The target is an HTH merR-type domain-containing protein from Caulobacter.

Target sequence: MQAAALSKNNTAAPRFSLRSSELPIGVVAEQLGLTLRAIRHYEEMGLIACGRGPKNVRTLGQSARARLAAIADLKSLGLPISEIVDLLGEDGACPDRLKTRLRAQLEALDARRTAIAGYLSGL

Starting minibinder: MDEFEEAFKENPQLGLLGRISYRRVRELEELARSGRVSRRTLRRYRARLDFYIEALREWRRSQ

Computed backbone of the complex, before any changes:
């Protein structure tokens, strides 16, 4: 086919398909375990930018996919989306700000672990 | 990976998160071999790492 990255061995057709680096939003959602609604919400918040492909389908380039991976990672650690917006702002995450926030998250999780352990010991 | 470490100086978000993701995938691969983690979970974390790797390669091409 003319998909640039995976199957260009066979066809001599030129493409600007570094566009094959664009993936439909549905493929990315499935790969990351995110809903389409969530990804559209992140676009509305300015966290990612989508392109458009055939039939006007939203697509995600390499930069947008890496930002989604970052969002998924930080969500899995329990950070709310509003804080993720702040951490992944225009300049990306400053390492010091990210470290500071993750230390705070670790402290919060430790406190919850201790509370749960206390509850369990009462049973 | 050395690749993420080199990018860290100029793209700290990509470098830092990519290294963490790489380490996590290696850990999950071990856990999946022992049945402690599902293949679906491993695939999701692998996809995150693949996206970081793709972005790193694009960043390098733009240098």
């Amino acid at each position: 086919m003319q998909a640039a990255a995976l199957s260009k061995n066979n066809t001599a057709a030129p493409r600007f398909s570094l566009r094959s680096s664009e993936l439909p939003i549905g493929v990315v959602a499935e790969q990351l375990g995110l809903t389409l609604r969530a990804i559209r919400h992140y676009e509305e918040m300015g966290l990612i930018a989508c392109g458009r492909g055939p039939k006007n389908v939203r697509t995600l380039g390499q930069s947008a996919r890496a930002r989604l991976a970052a969002i998924a990672d930080l969500k899995s650690l329990g950070l709310p989306i509003s804080e993720i917006v702040d951490l992944l702002g225009e300049d990306g995450a400053c390492p010091d700000r990210l470290k500071t926030r993750l230390r705070a998250q670790l402290e919060a999780l430790d406190a919850r672990r201790t509370a749960i352990a206390g509850y369990l010991s009462g049973l | 990976m050395d690749e993420f470490e080199e990018a860290f100086k100029e793209n700290p978000q990509l470098g830092l998160l990519g290294r963490i993701s790489y380490r996590r995938v290696r850990e999950l691969e071990e856990l999946a071999r022992s049945g402690r983690v599902s293949r679906r979970t491993l695939r999701r974390y692998r996809a995150r790492l693949d996206f970081y790797i793709e972005a790193l390669r694009e960043w390098r091409r733009s240098q």

Every structure and binding outcome here was computed, and none was measured.

The first candidate, R44H, was predicted to be a stronger binder than the starting design. Arg44, on the binder's third helix, had rested against the target's Leu32 and Gly33, and histidine kept both contacts. Elsewhere, binder Tyr52 gained packing against target Asp73. A compact ring may suit this spot at the end of a target helix better than a long, flexible arginine, though the contacts left the reason open. This candidate became the template, the best design so far and the base for further edits.

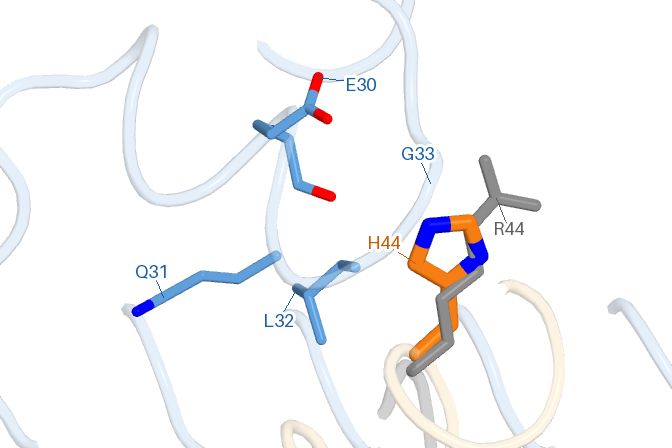
R44H beside target Glu30, Gln31, Leu32 and Gly33, with the old side chain in gray, the new one in orange and the target's residues in blue. These views use one predicted model apiece and draw its polar contacts as dashes; the text goes by what most predictions agree on, which may be fewer bonds.

With L16F, predicted affinity stayed about level with the template's. Leu16, on the binder's second helix, lay against target Leu98, and phenylalanine reached Lys99 as well. Touching a flexible, charged neighbor apparently added little, and the template kept its leucine.

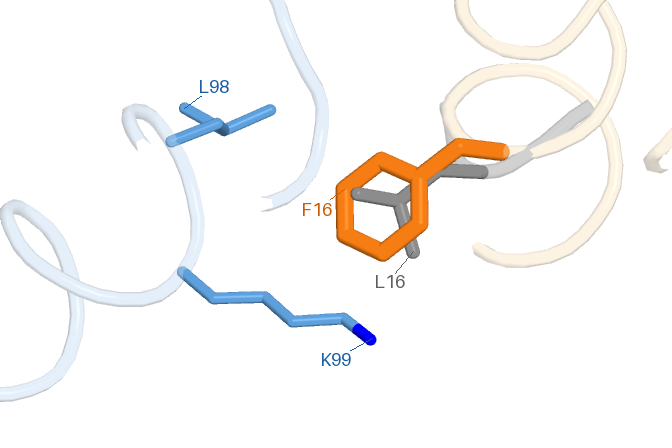
L16F with target Leu98 and Lys99.

Modelled binding by the Y52R candidate trailed far behind that of the template. On the binder's third helix, Tyr52 had packed against target Ala69, Ala70 and Asp73, hydrogen bonding to the aspartate and to the backbone of both alanines. Arginine lay along Ala66, Ala69 and Ala70 and formed a salt bridge with Asp73, but the backbone bonds disappeared, the binder shifted, and its Phe51 lost touch with target Ala69. Alanines leave a helix surface shallow and its backbone accessible, which probably suits a flat ring tipped with a hydroxyl. Tyr52 stayed.

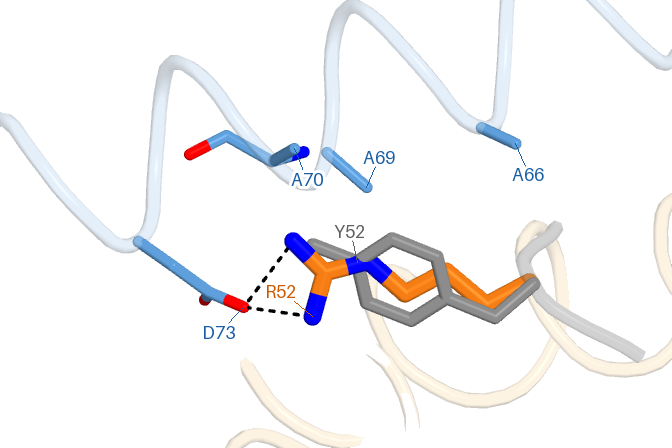
Y52R with target Ala66, Ala69, Ala70 and Asp73.

S21H left the design a much weaker binder in the prediction. Ser21, on the binder's second helix, had only grazed target Asp73, and with histidine there the binder could not be placed reliably. That left no new contacts to interpret, but one possibility is that the ring crowded the area where binder Arg48 and Tyr52 met Asp73. A residue that contributes little contact may still need to be small. The edit was dropped.

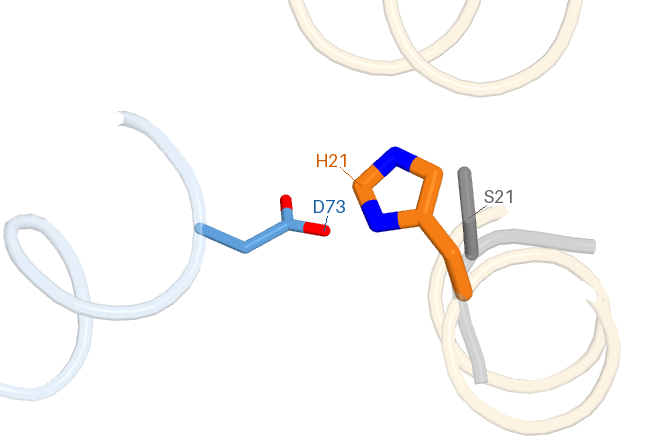
S21H with target Asp73.

The H44T+E58Y candidate was predicted to bind more weakly than the template. Both edits sat on the binder's third helix. Threonine held on to target Leu32 but lost histidine's contact with Gly33. Tyrosine kept glutamate's contact with target Gln62 and extended to the target's Phe16 and Leu18. Binder Tyr52 also stopped packing against target Asp73. Since the edits came together, neither could be blamed alone, and neither was kept.

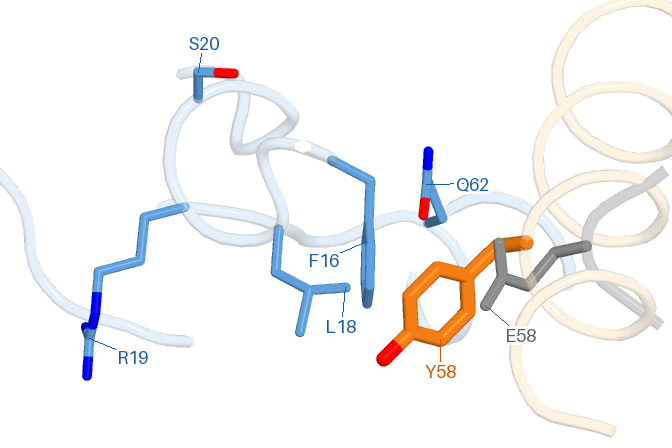
E58Y with target Phe16, Leu18, Arg19, Ser20 and Gln62.

With E54W, computed affinity fell sharply. Glu54, on the binder's third helix, had formed a salt bridge with target Arg65, along with packing and a backbone hydrogen bond to Gln62. The tryptophan candidate had no trustworthy placement on the target. Removing the charge partner for Arg65, introducing a bulky ring, or both could have been responsible. The template was unchanged.

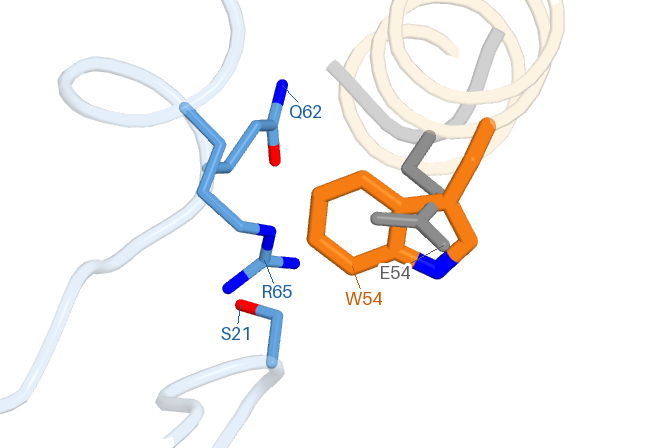
E54W with the target's Ser21, Gln62 and Arg65.

Predicted binding by the Q13M+L17F candidate surpassed that of the template. On the binder's second helix, Leu17 had touched only target Ala70, whereas phenylalanine also reached Leu74, Leu88 and Leu98. Gln13 had brushed target Leu87, Leu88 and Ala93, and methionine found no consistent partner. Binder Tyr52 traded its packing on target Asp73 for Ala66. An aromatic ring settling among leucines is the more plausible source of the gain, since it buries hydrophobic surface, but neither edit was tried alone. Both went into the new template.

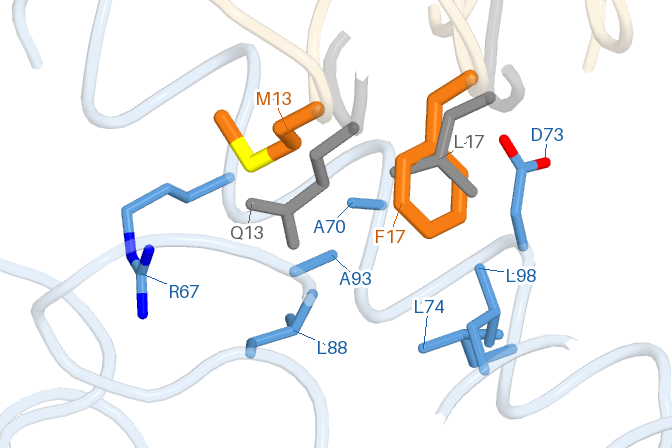
Q13M+L17F with target Arg67, Ala70, Asp73, Leu74, Leu88, Ala93 and Leu98.

L16F, made on this new template, left it about as good a predicted binder as before. Leu16 now made only glancing contact with target Leu98, while phenylalanine leaned on both Leu98 and Leu102. Binder Met13 picked up target Ala66, but binder Arg48 lost a hydrogen bond to target Ser76. These changes may have offset each other, and leucine again stayed.

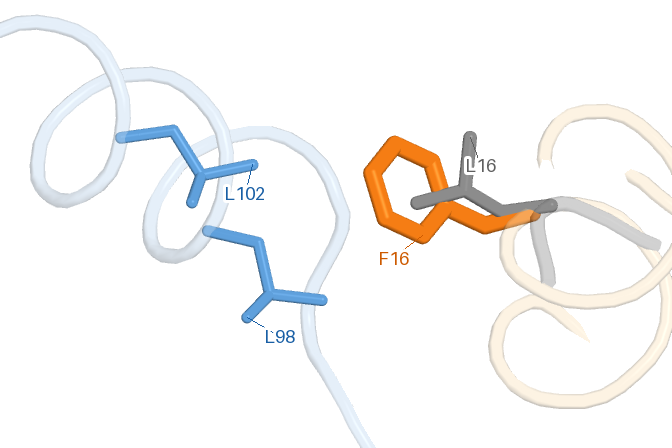
L16F with target Leu98 and Leu102.

The R48Q+F51W candidate was modelled as a far weaker binder than the template. In the middle of the binder's third helix, Arg48 had lain across target Ala69, Ala72 and Asp73, with a salt bridge to Asp73 and a hydrogen bond to Ser76. Glutamine touched only Leu32. Binder Phe51 had nestled among target Val28, Gln31, Leu32, Arg65 and Ala69, and tryptophan kept all but Ala69 while adding a hydrogen bond to the backbone of Leu18.

The binder also moved. Its Arg24 took up a salt bridge with target Asp73, its His44 slid from Leu32 and Gly33 to Gln31, and its Tyr45 lost a hydrogen bond to Ser76. The missing charge or the larger ring could have driven this rearrangement, and both edits were discarded.

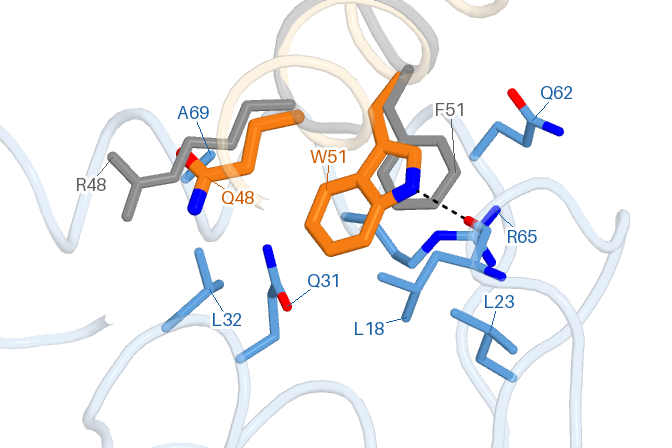
R48Q+F51W, with the old binder laid onto the new pose, near target Leu18, Leu23, Gln31, Leu32, Gln62, Arg65 and Ala69.

With Y52V, predicted affinity went down. Valine only skimmed target Ala66 and Ala69, giving up tyrosine's close packing and its hydrogen bonds to Asp73 and the backbone of Ala69 and Ala70. Binder Arg24 again paired with target Asp73, apparently without making up the difference. Together with Y52R, this suggested that the site favors tyrosine's combination of reach, shape and hydrogen bonding, and the template retained it.

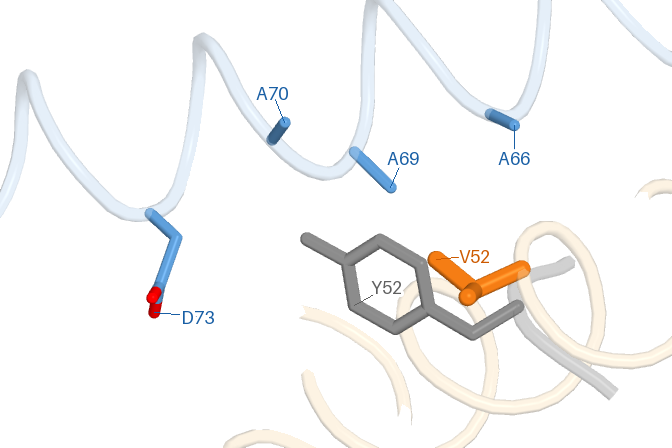
Y52V with target Ala66, Ala69, Ala70 and Asp73.

Computed binding by the E58W candidate resembled that of the template. Near the end of the binder's third helix, tryptophan rested on target Gln62 just as glutamate had, and binder Ala55 joined that contact. There seemed to be room for a large ring here but little reward for it, so Glu58 remained.

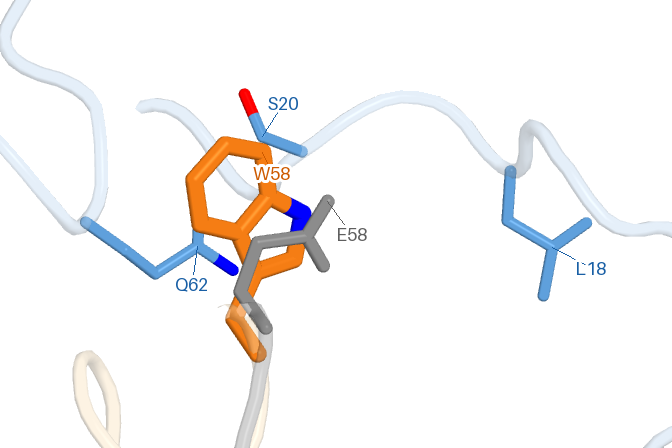
E58W with target Leu18, Ser20 and Gln62.

R48L made the design a far weaker predicted binder. Leucine made only faint contact with target Leu32, Ala69 and Asp73, and could replace neither arginine's salt bridge to Asp73 nor its hydrogen bond to Ser76. The binder shifted, pulling its Pro12 off target Pro95 and its His44 off Leu32 and Gly33, although its Phe17 gained Ala93 and its Arg24 bridged to Asp73. Losing Arg48 was thus damaging on its own, probably because its long, charged side chain helps hold the binder in register. The edit was not kept.

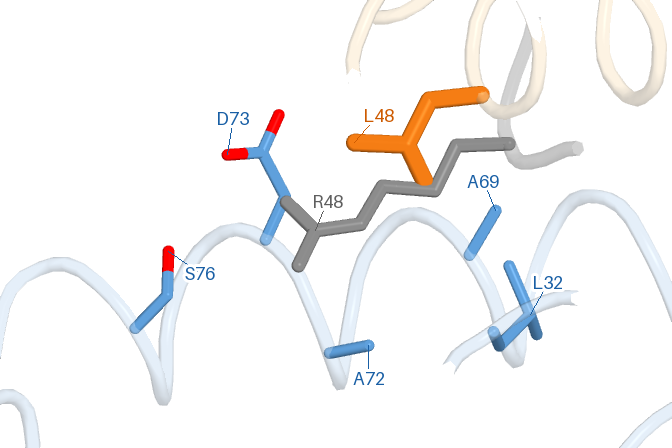
R48L with target Leu32, Ala69, Ala72, Asp73 and Ser76.

The F8E candidate was predicted to bind more strongly than the template. Phe8, on the binder's first helix, had sat against target Pro95, while glutamate made no lasting contact with the target. The contacts did not explain the gain. Glutamate generally suits a solvent-exposed helix better than phenylalanine, so a benefit to the binder's own fold is conceivable. This candidate became the template.

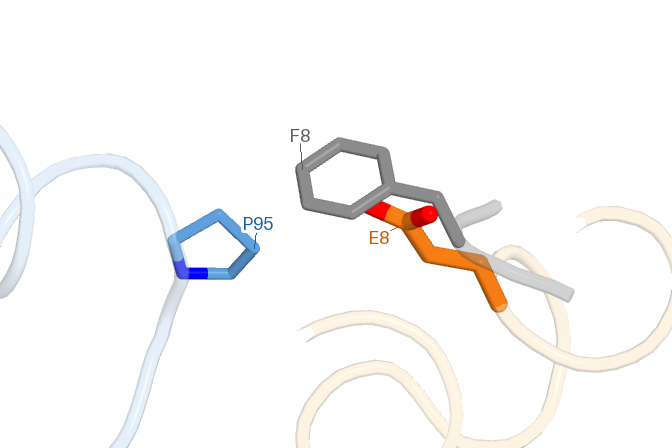
F8E with target Pro95.

With F51Y, expected affinity was essentially flat. Tyrosine kept phenylalanine's packing against target Val28, Leu32, Arg65 and Ala69, and met Gln31 through a hydrogen bond instead. Binder Met13 and Leu16 picked up target Cys94 and Pro95, respectively, and binder His44 bonded to the backbone of target Gln31. New hydrogen bonds often just replace bonds to water, which may be why they brought no clear benefit. Phe51 stayed.

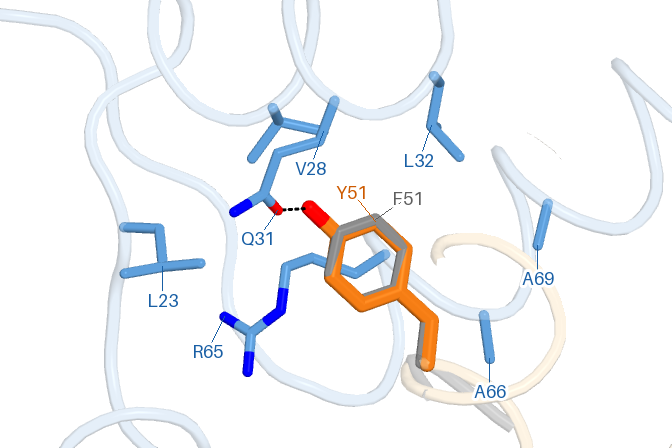
F51Y with target Leu23, Val28, Gln31, Leu32, Arg65, Ala66 and Ala69.

Modelled binding by the E58D candidate was close to the template's. Glu58 only brushed target Gln62 in this template, and the shorter aspartate packed against it. The edit was not carried forward. Like E58W, it suggested a tolerant position, hinting that H44T may have been the costly half of H44T+E58Y, though that remained untested.

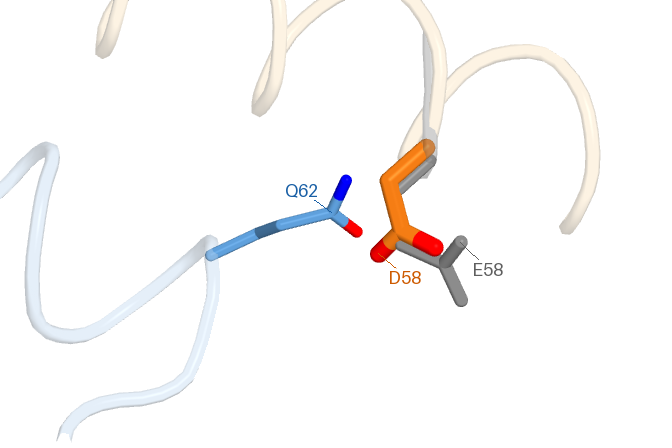
E58D with target Gln62.

R60K left the design an about equally good binder by prediction. Neither arginine nor lysine engaged the target consistently from this spot near the binder's C-terminus, and the swap preserved the positive charge, so there was probably little to change. The template kept Arg60.

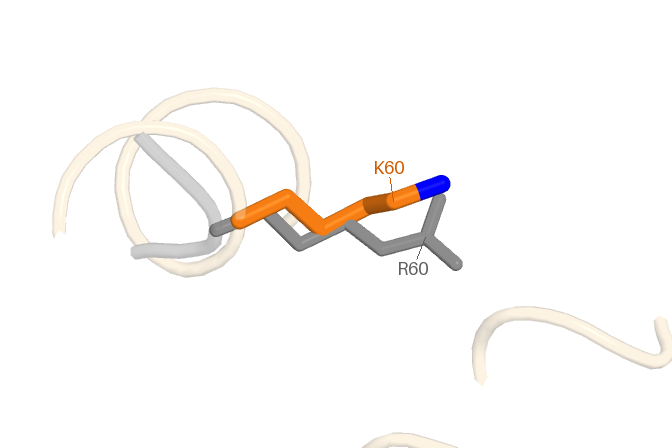
R60K, with the old binder laid onto the new pose and no target residue close enough to draw.

The E54D candidate was much the same as the template in predicted binding. Aspartate preserved glutamate's salt bridge to target Arg65, although the binder shifted, its His44 gaining a hydrogen bond to the backbone of target Gln31 and its Phe51 losing Ala69. Set beside E54W, this suggested that an acid of either length serves here. The edit was not adopted.

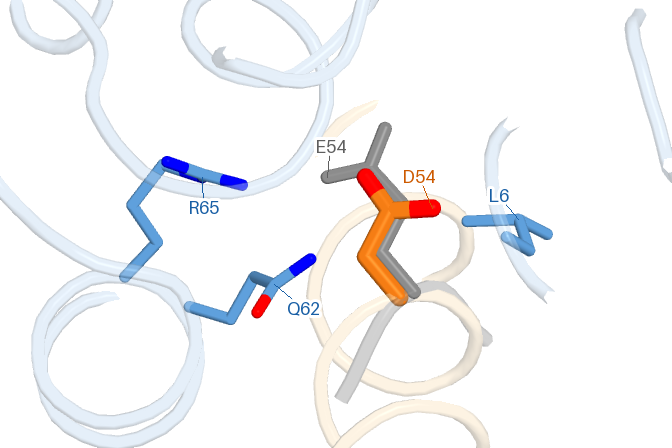
E54D with target Leu6, Gln62 and Arg65.

The best design overall carried F8E+Q13M+L17F+R44H. It was predicted to bind far better than the starting design, with a confidently modelled interface.

Final sequence: MDEFEEAEKENPMLGLFGRISYRRVRELEELARSGRVSRRTLRHYRARLDFYIEALREWRRSQ

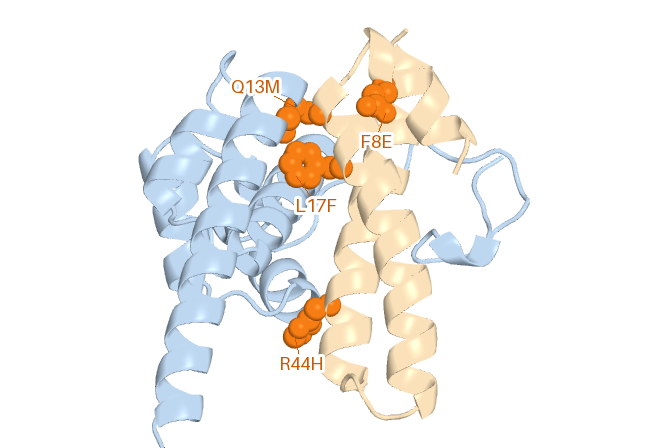
The whole final complex, with the target in pale blue, the binder in pale orange and the side chains that differ from the start as orange spheres.

Against this target, the predictions favored an interface carried by the binder's third helix. That meant arginine at position 48 to meet target Asp73 and Ser76, tyrosine at 52 to bond with Asp73 and the backbone of Ala69 and Ala70, and an acid at 54 to pair with Arg65. Phenylalanine or tyrosine at binder position 51 covered the target's Val28 and Leu32, and histidine did better than arginine at 44. On the second helix, the favored design placed Phe17, introduced together with Met13, among target Leu74, Leu88 and Leu98. On the first, glutamate was preferred to phenylalanine at position 8.

The changes to avoid, by these predictions, were leucine at binder position 48, arginine or valine at 52, tryptophan at 54, histidine in place of the small Ser21, and the pairs R48Q+F51W and H44T+E58Y. Single edits at 16, 58 and 60 made little difference, even when they added contacts. Overall, the predictions favored keeping the polar anchors on target Asp73 and Arg65 while covering the neighboring hydrophobic patches with aromatic rings.